Reading a minibinder's interface with elongation factor P

A tyrosine on a strand of translation elongation factor P, from Actinomycetota, lies against both interface helices of a 74-residue minibinder. Nearby are a second tyrosine, a methionine, a leucine and several polar side chains. All structures and effects on binding described here are inferred by computation, and none has been observed.

Target sequence: MRTEARKMQFLYADGTDAHFMDSQTYDQLAVPETALAEALKYIRPNEDVDMLYIDDQPSDVQLPASVELEVTQTEPGVRGDTASGGGNKPATVETGATVNVPLFVNIGDRIKVDTRSGSYMSRA

Starting binder: PDFFEAIIEILIEIIYIFLPKKERESLVEQLEKILEEYRKNKDGRPTESLKKRLSSIAKLVYEQVKKRIKKLFQ

Computed backbone of the complex, before any changes:
Amino acid sequence: MRTEARKMQFLYADGTDAHFMDSQTYDQLAVPETALAEALKYIRPNEDVDMLYIDDQPSDVQLPASVELEVTQTEPGVRGDTASGGGNKPATVETGATVNVPLFVNIGDRIKVDTRSGSYMSRA
Amino acid sequence: PDFFEAIIEILIEIIYIFLPKKERESLVEQLEKILEEYRKNKDGRPTESLKKRLSSIAKLVYEQVKKRIKKLFQ
Repeated sequence: MRTEARKMQFLYADGTDAHFMDSQTYDQLAVPETALAEALKYIRPNEDVDMLYIDDQPSDVQLPASVELEVTQTEPGVRGDTASGGGNKPATVETGATVNVPLFVNIGDRIKVDTRSGSYMSRA
Repeated sequence: PDFFEAIIEILIEIIYIFLPKKERESLVEQLEKILEEYRKNKDGRPTESLKKRLSSIAKLVYEQVKKRIKKLFQ
């Protein structure tokens, strides 16, 4: 079994395949979206990622421990929240993924997200 | 614009005419970055790296446009 990592740029996902371009050779690669569904939550278009190859076949994407993502949709305030300020709310980030965030996070904020758990880490 | 810039501008127009928003935004950003890097080159000649990069994007645009045109002729 031979393994290797190649530096790739994610271009876009078209509903069937995720399209990448090798950062050094500029060769194109299409990988089924279903194979990368979880990883695609944390990859911005045109960012570099490491593509893991096993026996010369693309297998998976290796992600950094955290990524910075912009919030594109979330509730502006907490209606009916009577508490202490410890609540969370869902937010949609620029990749389309949902991340639970503190109530003080707003649309347009940049946040750090743990790529292994999908959890909010901090404001960026 | 010179020949290299003209190719990029034409590709951007083709993308806006034929490709959906999702593909369009990413590919246009790639082309704009190529153009920006090219304009930093004082002698007006693209590097081999820029030519390969442009060629790769052009091939992808071509394949995506071809796919959409085939759907129109079903």

The binder's second helix runs past the target's Gln9, Leu11, Tyr12 and Asn46, while its third meets the target's Tyr12, Met21, Tyr26 and Gln28. Every change is to the binder, and each variant is built on and compared with the best design so far, initially the starting one.

What does Glu9Lys/Gln30Asn do? Glu9, in the first helix, has no lasting target contact; Gln30, in the second, hydrogen-bonds to target Gln9 and Asn46 and touches Leu11. Prediction: The calculation is indifferent, and the changes are dropped. Lys9 makes no steady contact either, and the shorter Asn30 keeps only the bond to Asn46. Binder Ser26 now touches Leu11, perhaps compensating.

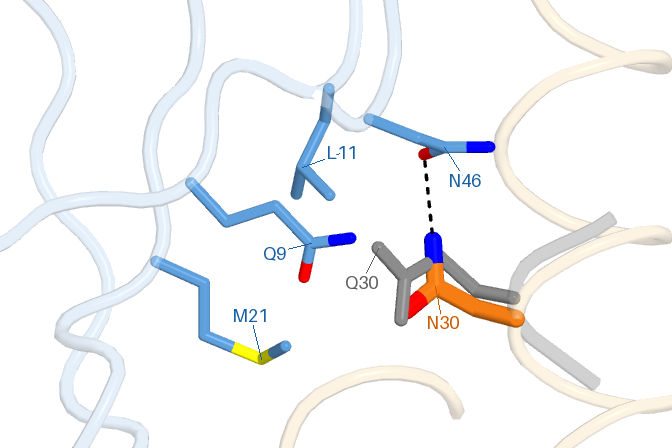
Gln30Asn near target Gln9, Leu11, Met21 and Asn46, with the old side chain gray, the new one orange and target residues blue. These views use one predicted model apiece and draw its polar contacts as dashes; the text goes by what most predictions agree on, which may be fewer bonds.

How does Glu23Met/Leu27Trp fare? Both second-helix residues rest against target Tyr12, and Glu23 lies near the like charge of target Asp14. Prediction: The pair is strongly disfavored. No reliable binding arrangement emerges, so there are no new contacts to read. Tryptophan may be too bulky here, but its effect cannot be separated from methionine's.

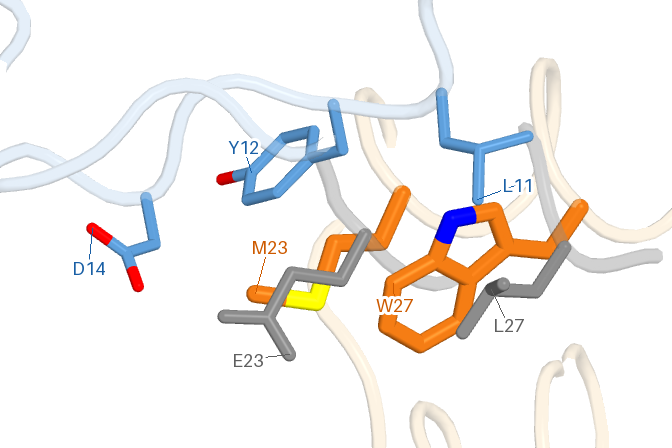
Glu23Met/Leu27Trp beside target Leu11, Tyr12 and Asp14.

What about Glu23Val/Ser49Ala? Glu23 again sits by target Tyr12 and Asp14, while Ser49, in the third helix, hydrogen-bonds to target Tyr26. Prediction: This variant is expected to help and becomes the best design so far. Val23 keeps the Tyr12 contact, Ala49 only grazes Tyr26, and binder Gln64 gains a hydrogen bond to Asp14. Relief of charge repulsion is a plausible cause, although neither change is tested alone.

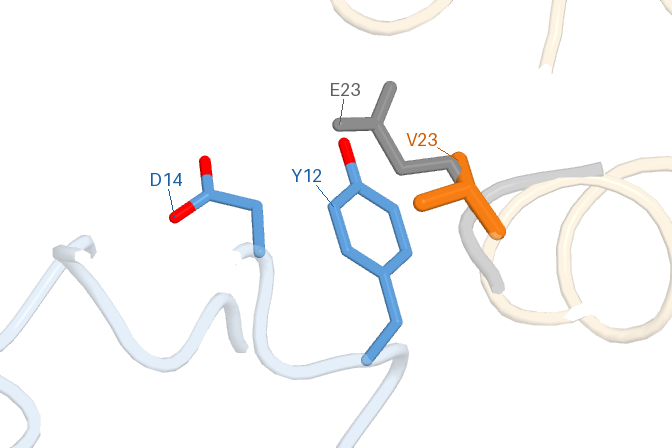
Glu23Val beside target Tyr12 and Asp14.

Does Glu29Gln matter? Glu29, in the second helix, lies against target Asn46 and hydrogen-bonds to it. Prediction: Computed stability hardly moves, and Glu29 stays. Glutamine keeps the hydrogen bond, suggesting that the negative charge contributes little.

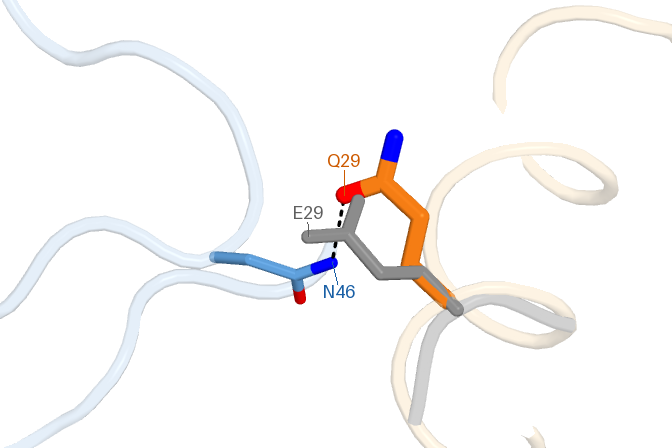
Glu29Gln next to target Asn46.

What follows from Leu60Val? Leu60, in the third helix, currently touches target Gln28. Prediction: Valine is predicted to destabilize the complex and is not kept. It touches target Tyr12 as well as Gln28, but binder Gln64 loses its bond to Asp14 and Glu29 fits less closely against Asn46. A shorter side chain, branched near the backbone, may seat the helices less well.

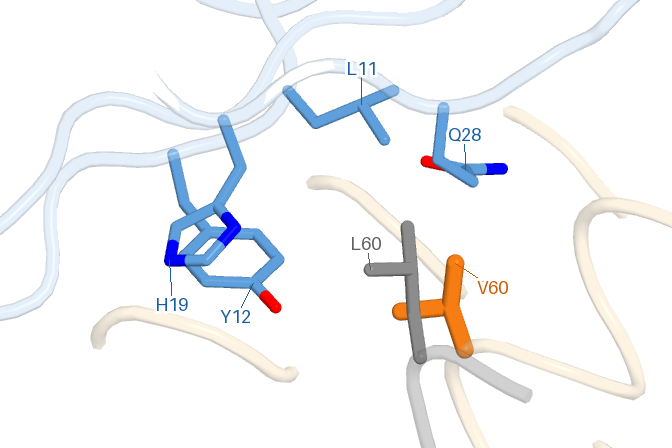
Leu60Val among target Leu11, Tyr12, His19 and Gln28.

How does Ala49Leu/Ile57Leu compare? In the third helix, Ala49 skims target Tyr26 and Ile57 meets target Met21. Prediction: The pair is neither favored nor disfavored, and is set aside. Leu49 lies against Tyr26, Leu57 maintains the Met21 contact, and binder Lys52 forms a salt bridge with target Asp27. The added contacts do not explain the lack of gain.

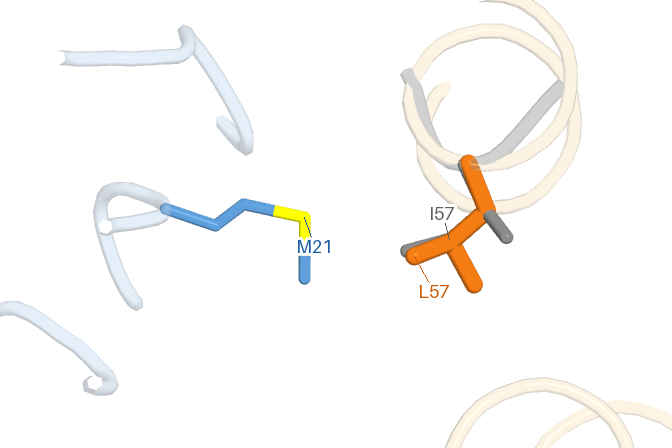
Ile57Leu beside target Met21.

What is the effect of Glu25Asp/Glu29Tyr? Binder Glu25, in the second helix, has no steady partner on the target; Glu29 touches and hydrogen-bonds to target Asn46. Prediction: The calculation favors this variant, and both changes are carried forward. Asp25 remains out of contact, while Tyr29 rests against Asn46 without the hydrogen bond. A broad ring covering the flat amide may be worth more than that bond, though Asp25 could also contribute.

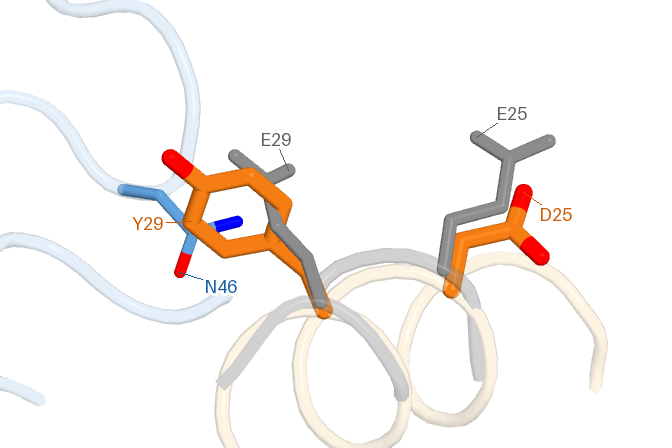
Glu25Asp/Glu29Tyr, with target Asn46.

What happens with Ser56Thr? Ser56, in the third helix, touches target Tyr26 and hydrogen-bonds to its backbone and to target Gln28. Prediction: Threonine is predicted to stabilize the complex and joins the best design so far. It gives up the bonds to Gln28 but keeps the one to the Tyr26 backbone, and nestles among Met21, Tyr26 and Gln28. Its extra methyl group probably fills space that serine leaves open. Binder Lys52 also gains a salt bridge to target Asp27.

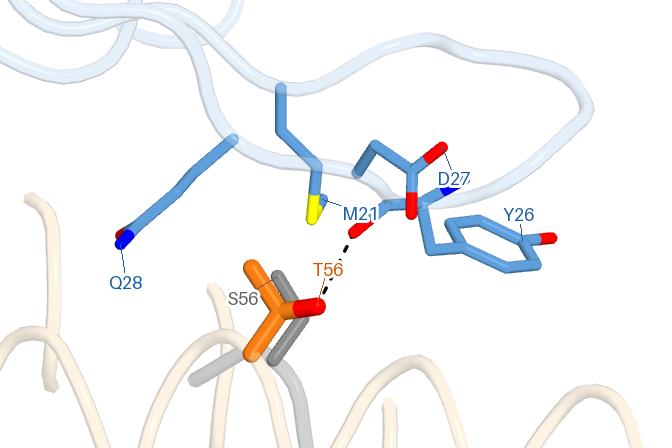
Ser56Thr among target Met21, Tyr26, Asp27 and Gln28.

Where does Lys52Gln/Arg53Glu lead? Both third-helix residues lie against target Tyr26; Lys52 also pairs with target Asp27, and Arg53 reaches Met21. Prediction: The changes are expected to hurt badly and are discarded. Both new residues still touch Tyr26, but the salt bridge and the Met21 contact disappear. Replacing two positive charges with a neutral and a negative one probably suits the neighborhood of Asp27 poorly.

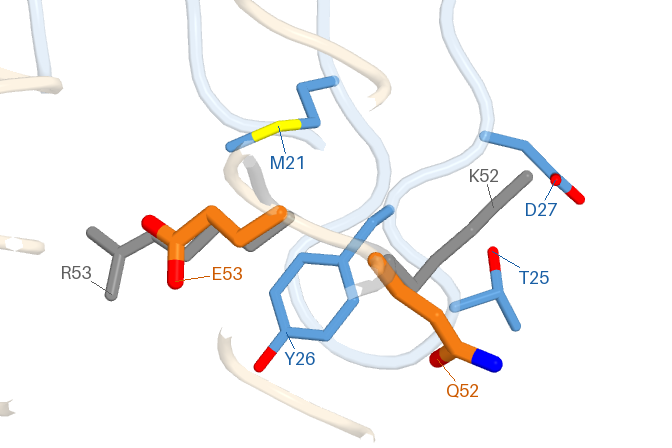
Lys52Gln/Arg53Glu near target Met21, Thr25, Tyr26 and Asp27.

What does Glu36Lys/Arg53Met bring? Glu36, in the second helix, has no regular target contact, whereas Arg53 spans target Met21 and Tyr26. Prediction: No clear difference is computed, so neither change is kept. Lys36 stays clear of the target, and Met53 touches only Tyr26, which binder Ala49 now meets too. A positive charge at 53 appears dispensable.

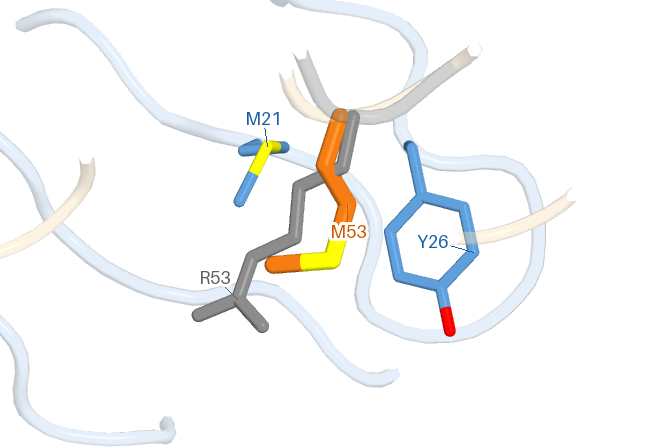
Arg53Met beside target Met21 and Tyr26.

And Lys42Pro/Arg53Met? Lys42 sits in a binder loop without steady target contact, and Arg53 touches target Met21 and Tyr26. Prediction: The calculation again shows no preference, and the design stands. Pro42 finds no partner and Met53 rests on Tyr26. The loop seems to accommodate proline's constrained backbone.

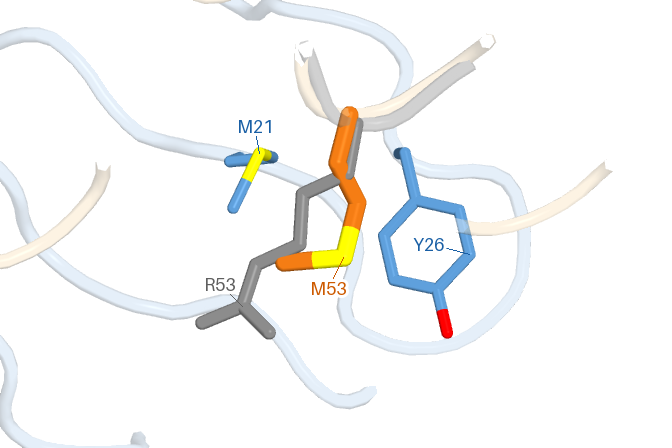
Arg53Met, from the Lys42Pro variant, with target Met21 and Tyr26.

What of Arg53Met/Lys66Ile? Arg53 has the same partners, and Lys66, in the third helix, has none on the target. Prediction: Stability is expected to stay about level, and the variant is passed over. Ile66 makes no lasting contact and Met53 again meets target Tyr26. Methionine's long chain can probably stand in for the nonpolar stem of arginine.

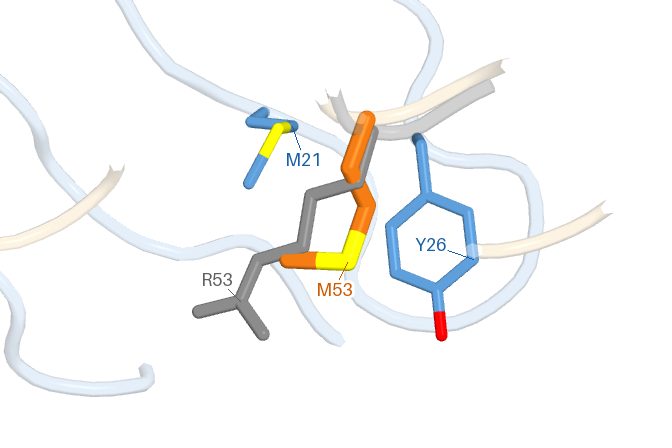
Arg53Met, from the Lys66Ile variant, with target Met21 and Tyr26.

How does Tyr29Ile/Thr56Ser turn out? Tyr29 covers target Asn46, while Thr56 touches target Met21, Tyr26 and Gln28 and bonds to the Tyr26 backbone. Prediction: The calculation disfavors the pair, so Tyr29 and Thr56 remain. Ile29 still touches Asn46 and Ser56 recovers its bonds to Gln28, but neither Ser56 nor binder Arg53 reaches Met21. This agrees with the earlier gain from threonine alone, though isoleucine may share the cost.

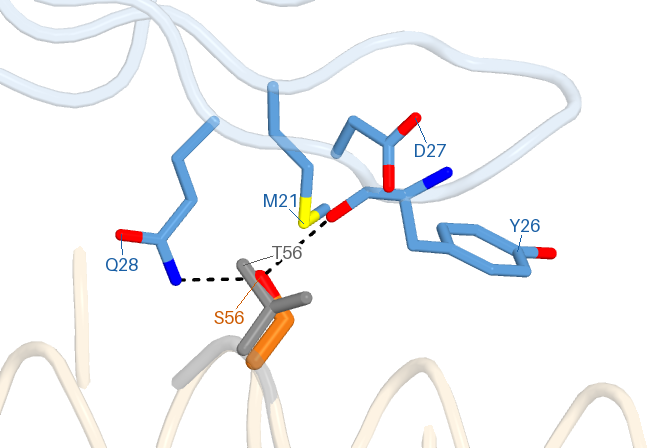
Thr56Ser among target Met21, Tyr26, Asp27 and Gln28.

What results from Arg53Leu/Leu60Gln? Arg53 lies along target Met21 and Tyr26, and Leu60 against target Gln28. Prediction: A large destabilization is predicted, and the variant is dropped. The binder shifts on the target: Leu53 merely brushes Gln28, and Gln60 hydrogen-bonds to target Tyr12 while binder Gln64 stops doing so. Thr56 loses both Met21 and its bond to the Tyr26 backbone. The polar Gln60 may pull the helix out of place, but Leu53 could also be responsible.

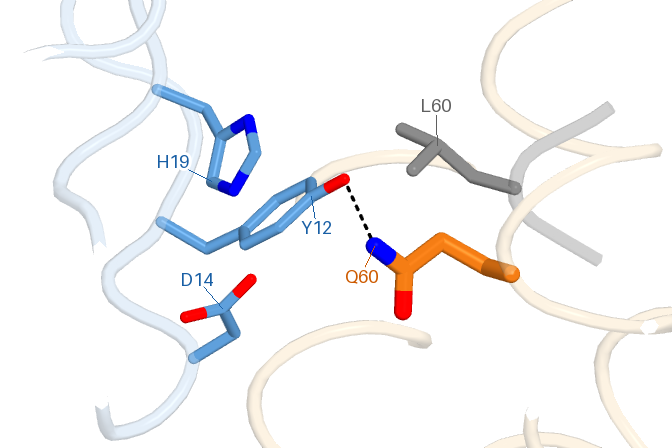
Leu60Gln near target Tyr12, Asp14 and His19, with the old binder laid onto the new pose.

What does Gln30Met/Lys52His do? Gln30 hydrogen-bonds to target Gln9 and Asn46 and touches Leu11; Lys52 lies on target Tyr26 and forms the salt bridge with Asp27. Prediction: These changes are expected to hurt and are not adopted. Met30 touches target Gln9, Leu11 and Met21 without hydrogen bonds. His52 bonds to Asp27 and the target's Thr25 backbone, but as a mostly uncharged residue forms no salt bridge. Either polar loss could account for the result.

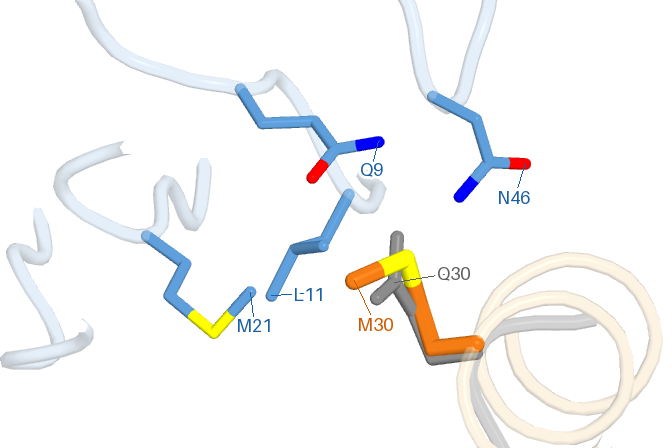
Gln30Met among target Gln9, Leu11, Met21 and Asn46.

How does Ser26Phe/Ala49Met fare? Binder Ser26, in the second helix, touches target Leu11 and Tyr12 and hydrogen-bonds to Asn46 and the Leu11 backbone. Ala49 is at the fringe of target Tyr26. Prediction: The calculation comes down heavily against the pair, which is discarded. Phe26 meets target Leu11, Tyr12 and Pro45, and Met49 meets target Thr25 and Tyr26, but serine's hydrogen bonds are gone. Since leucine at 49 was tolerated earlier, Phe26 is the likelier cause.

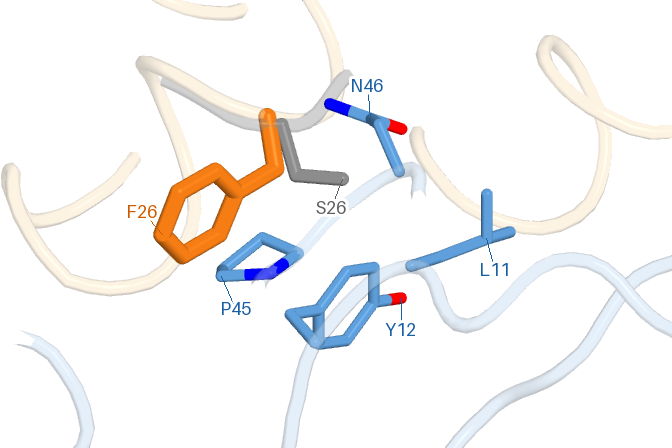
Ser26Phe among target Leu11, Tyr12, Pro45 and Asn46.

What about Val23Ile/Tyr29Phe? Val23 rests on target Tyr12, and Tyr29 on target Asn46. Prediction: The complex is computed to be about as stable, and the design is left as it is. Both replacements keep the same partners, suggesting that position 23 has room for another carbon and that the hydroxyl of Tyr29 matters little.

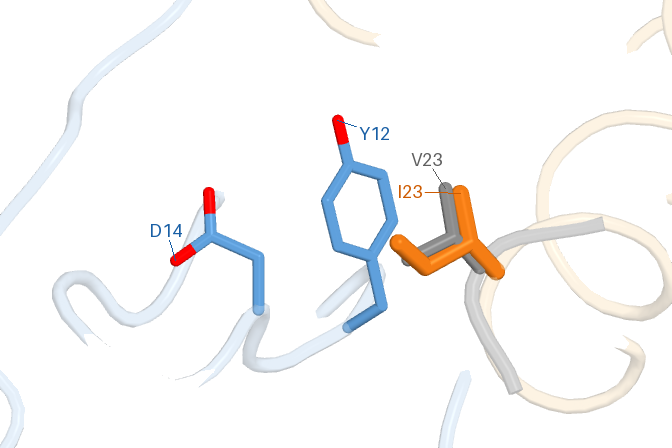
Val23Ile beside target Tyr12 and Asp14.

Does Lys22Arg/Arg53His make a difference? Lys22, in the second helix, glances off target Tyr12 and Ala13, while Arg53 touches target Met21 and Tyr26. Prediction: The expected effect is negligible, and neither change is retained. Arg22 remains peripheral and His53 keeps both contacts, again implying that surface coverage counts for more than positive charge at 53.

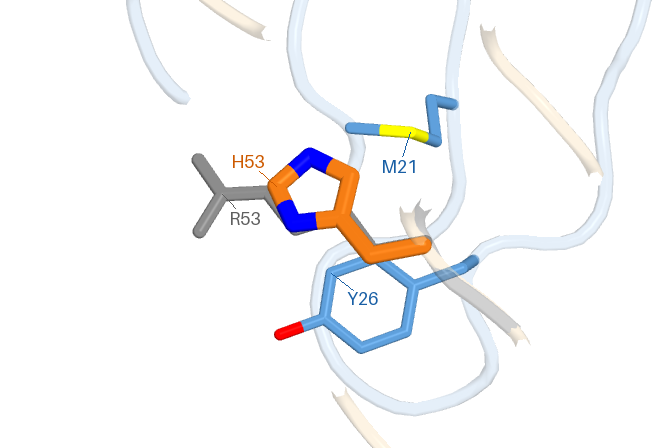
Arg53His beside target Met21 and Tyr26.

What is the effect of Ser26Leu? Binder Ser26 fits against target Leu11 and Tyr12, bonding to the Leu11 backbone and to Asn46. Prediction: Leucine is predicted to destabilize the complex severely and is not kept. It touches target Tyr12 and Pro45 but cannot make serine's hydrogen bonds, and binder Gln64 loses its bond to Asp14. As with phenylalanine, a bulky nonpolar group seems ill suited to a tight, polar spot.

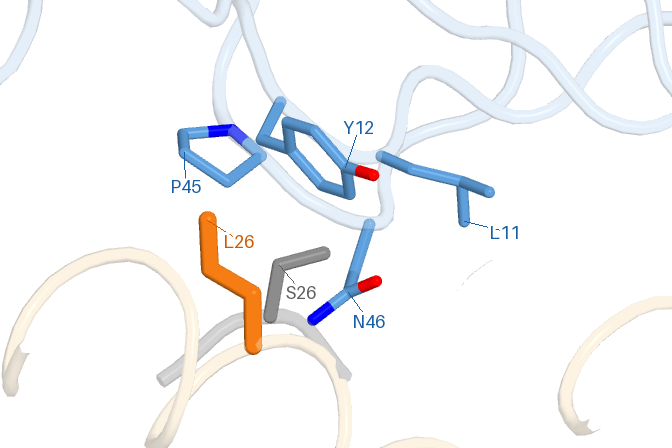
Ser26Leu among target Leu11, Tyr12, Pro45 and Asn46.

The best design overall carries Glu23Val/Glu25Asp/Glu29Tyr/Ser49Ala/Ser56Thr. The calculation favors it over the starting binder by a wide margin and models its interface with confidence.

Final binder: PDFFEAIIEILIEIIYIFLPKKVRDSLVYQLEKILEEYRKNKDGRPTEALKKRLSTIAKLVYEQVKKRIKKLFQ

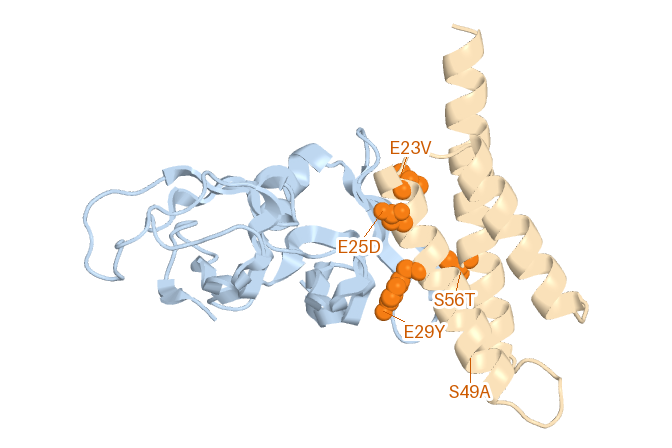
The whole final complex, with the target pale blue, the binder pale orange and side chains that differ from the start as orange spheres.

On the second helix, the predictions favor a small hydrogen-bonding residue at binder position 26, where serine links the target's Leu11 backbone and Asn46. Valine or isoleucine at 23 suits target Tyr12, which Leu27 also touches. Target Asn46 appears to welcome an aromatic ring at 29 and an amide at 30.

On the third helix, the clearest predicted gain is threonine at 56, which combines a backbone hydrogen bond with a snug fit among target Met21, Tyr26 and Gln28. Leucine is preferred at 60, and variants keeping Lys52 opposite target Asp27 do better than those replacing it. Position 53 accepts arginine, methionine or histidine against target Tyr26. In the final model, binder Gln64 bonds to target Tyr12 and Asp14, and Lys67 forms a salt bridge with Asp14, though neither position is varied.

The predictions argue against bulky nonpolar residues at binder position 26 and valine at 60. Less certainly, because the evidence comes from paired changes, they discourage tryptophan at 27, glutamine at 60, and acidic side chains facing the target's Asp14 or near its Asp27.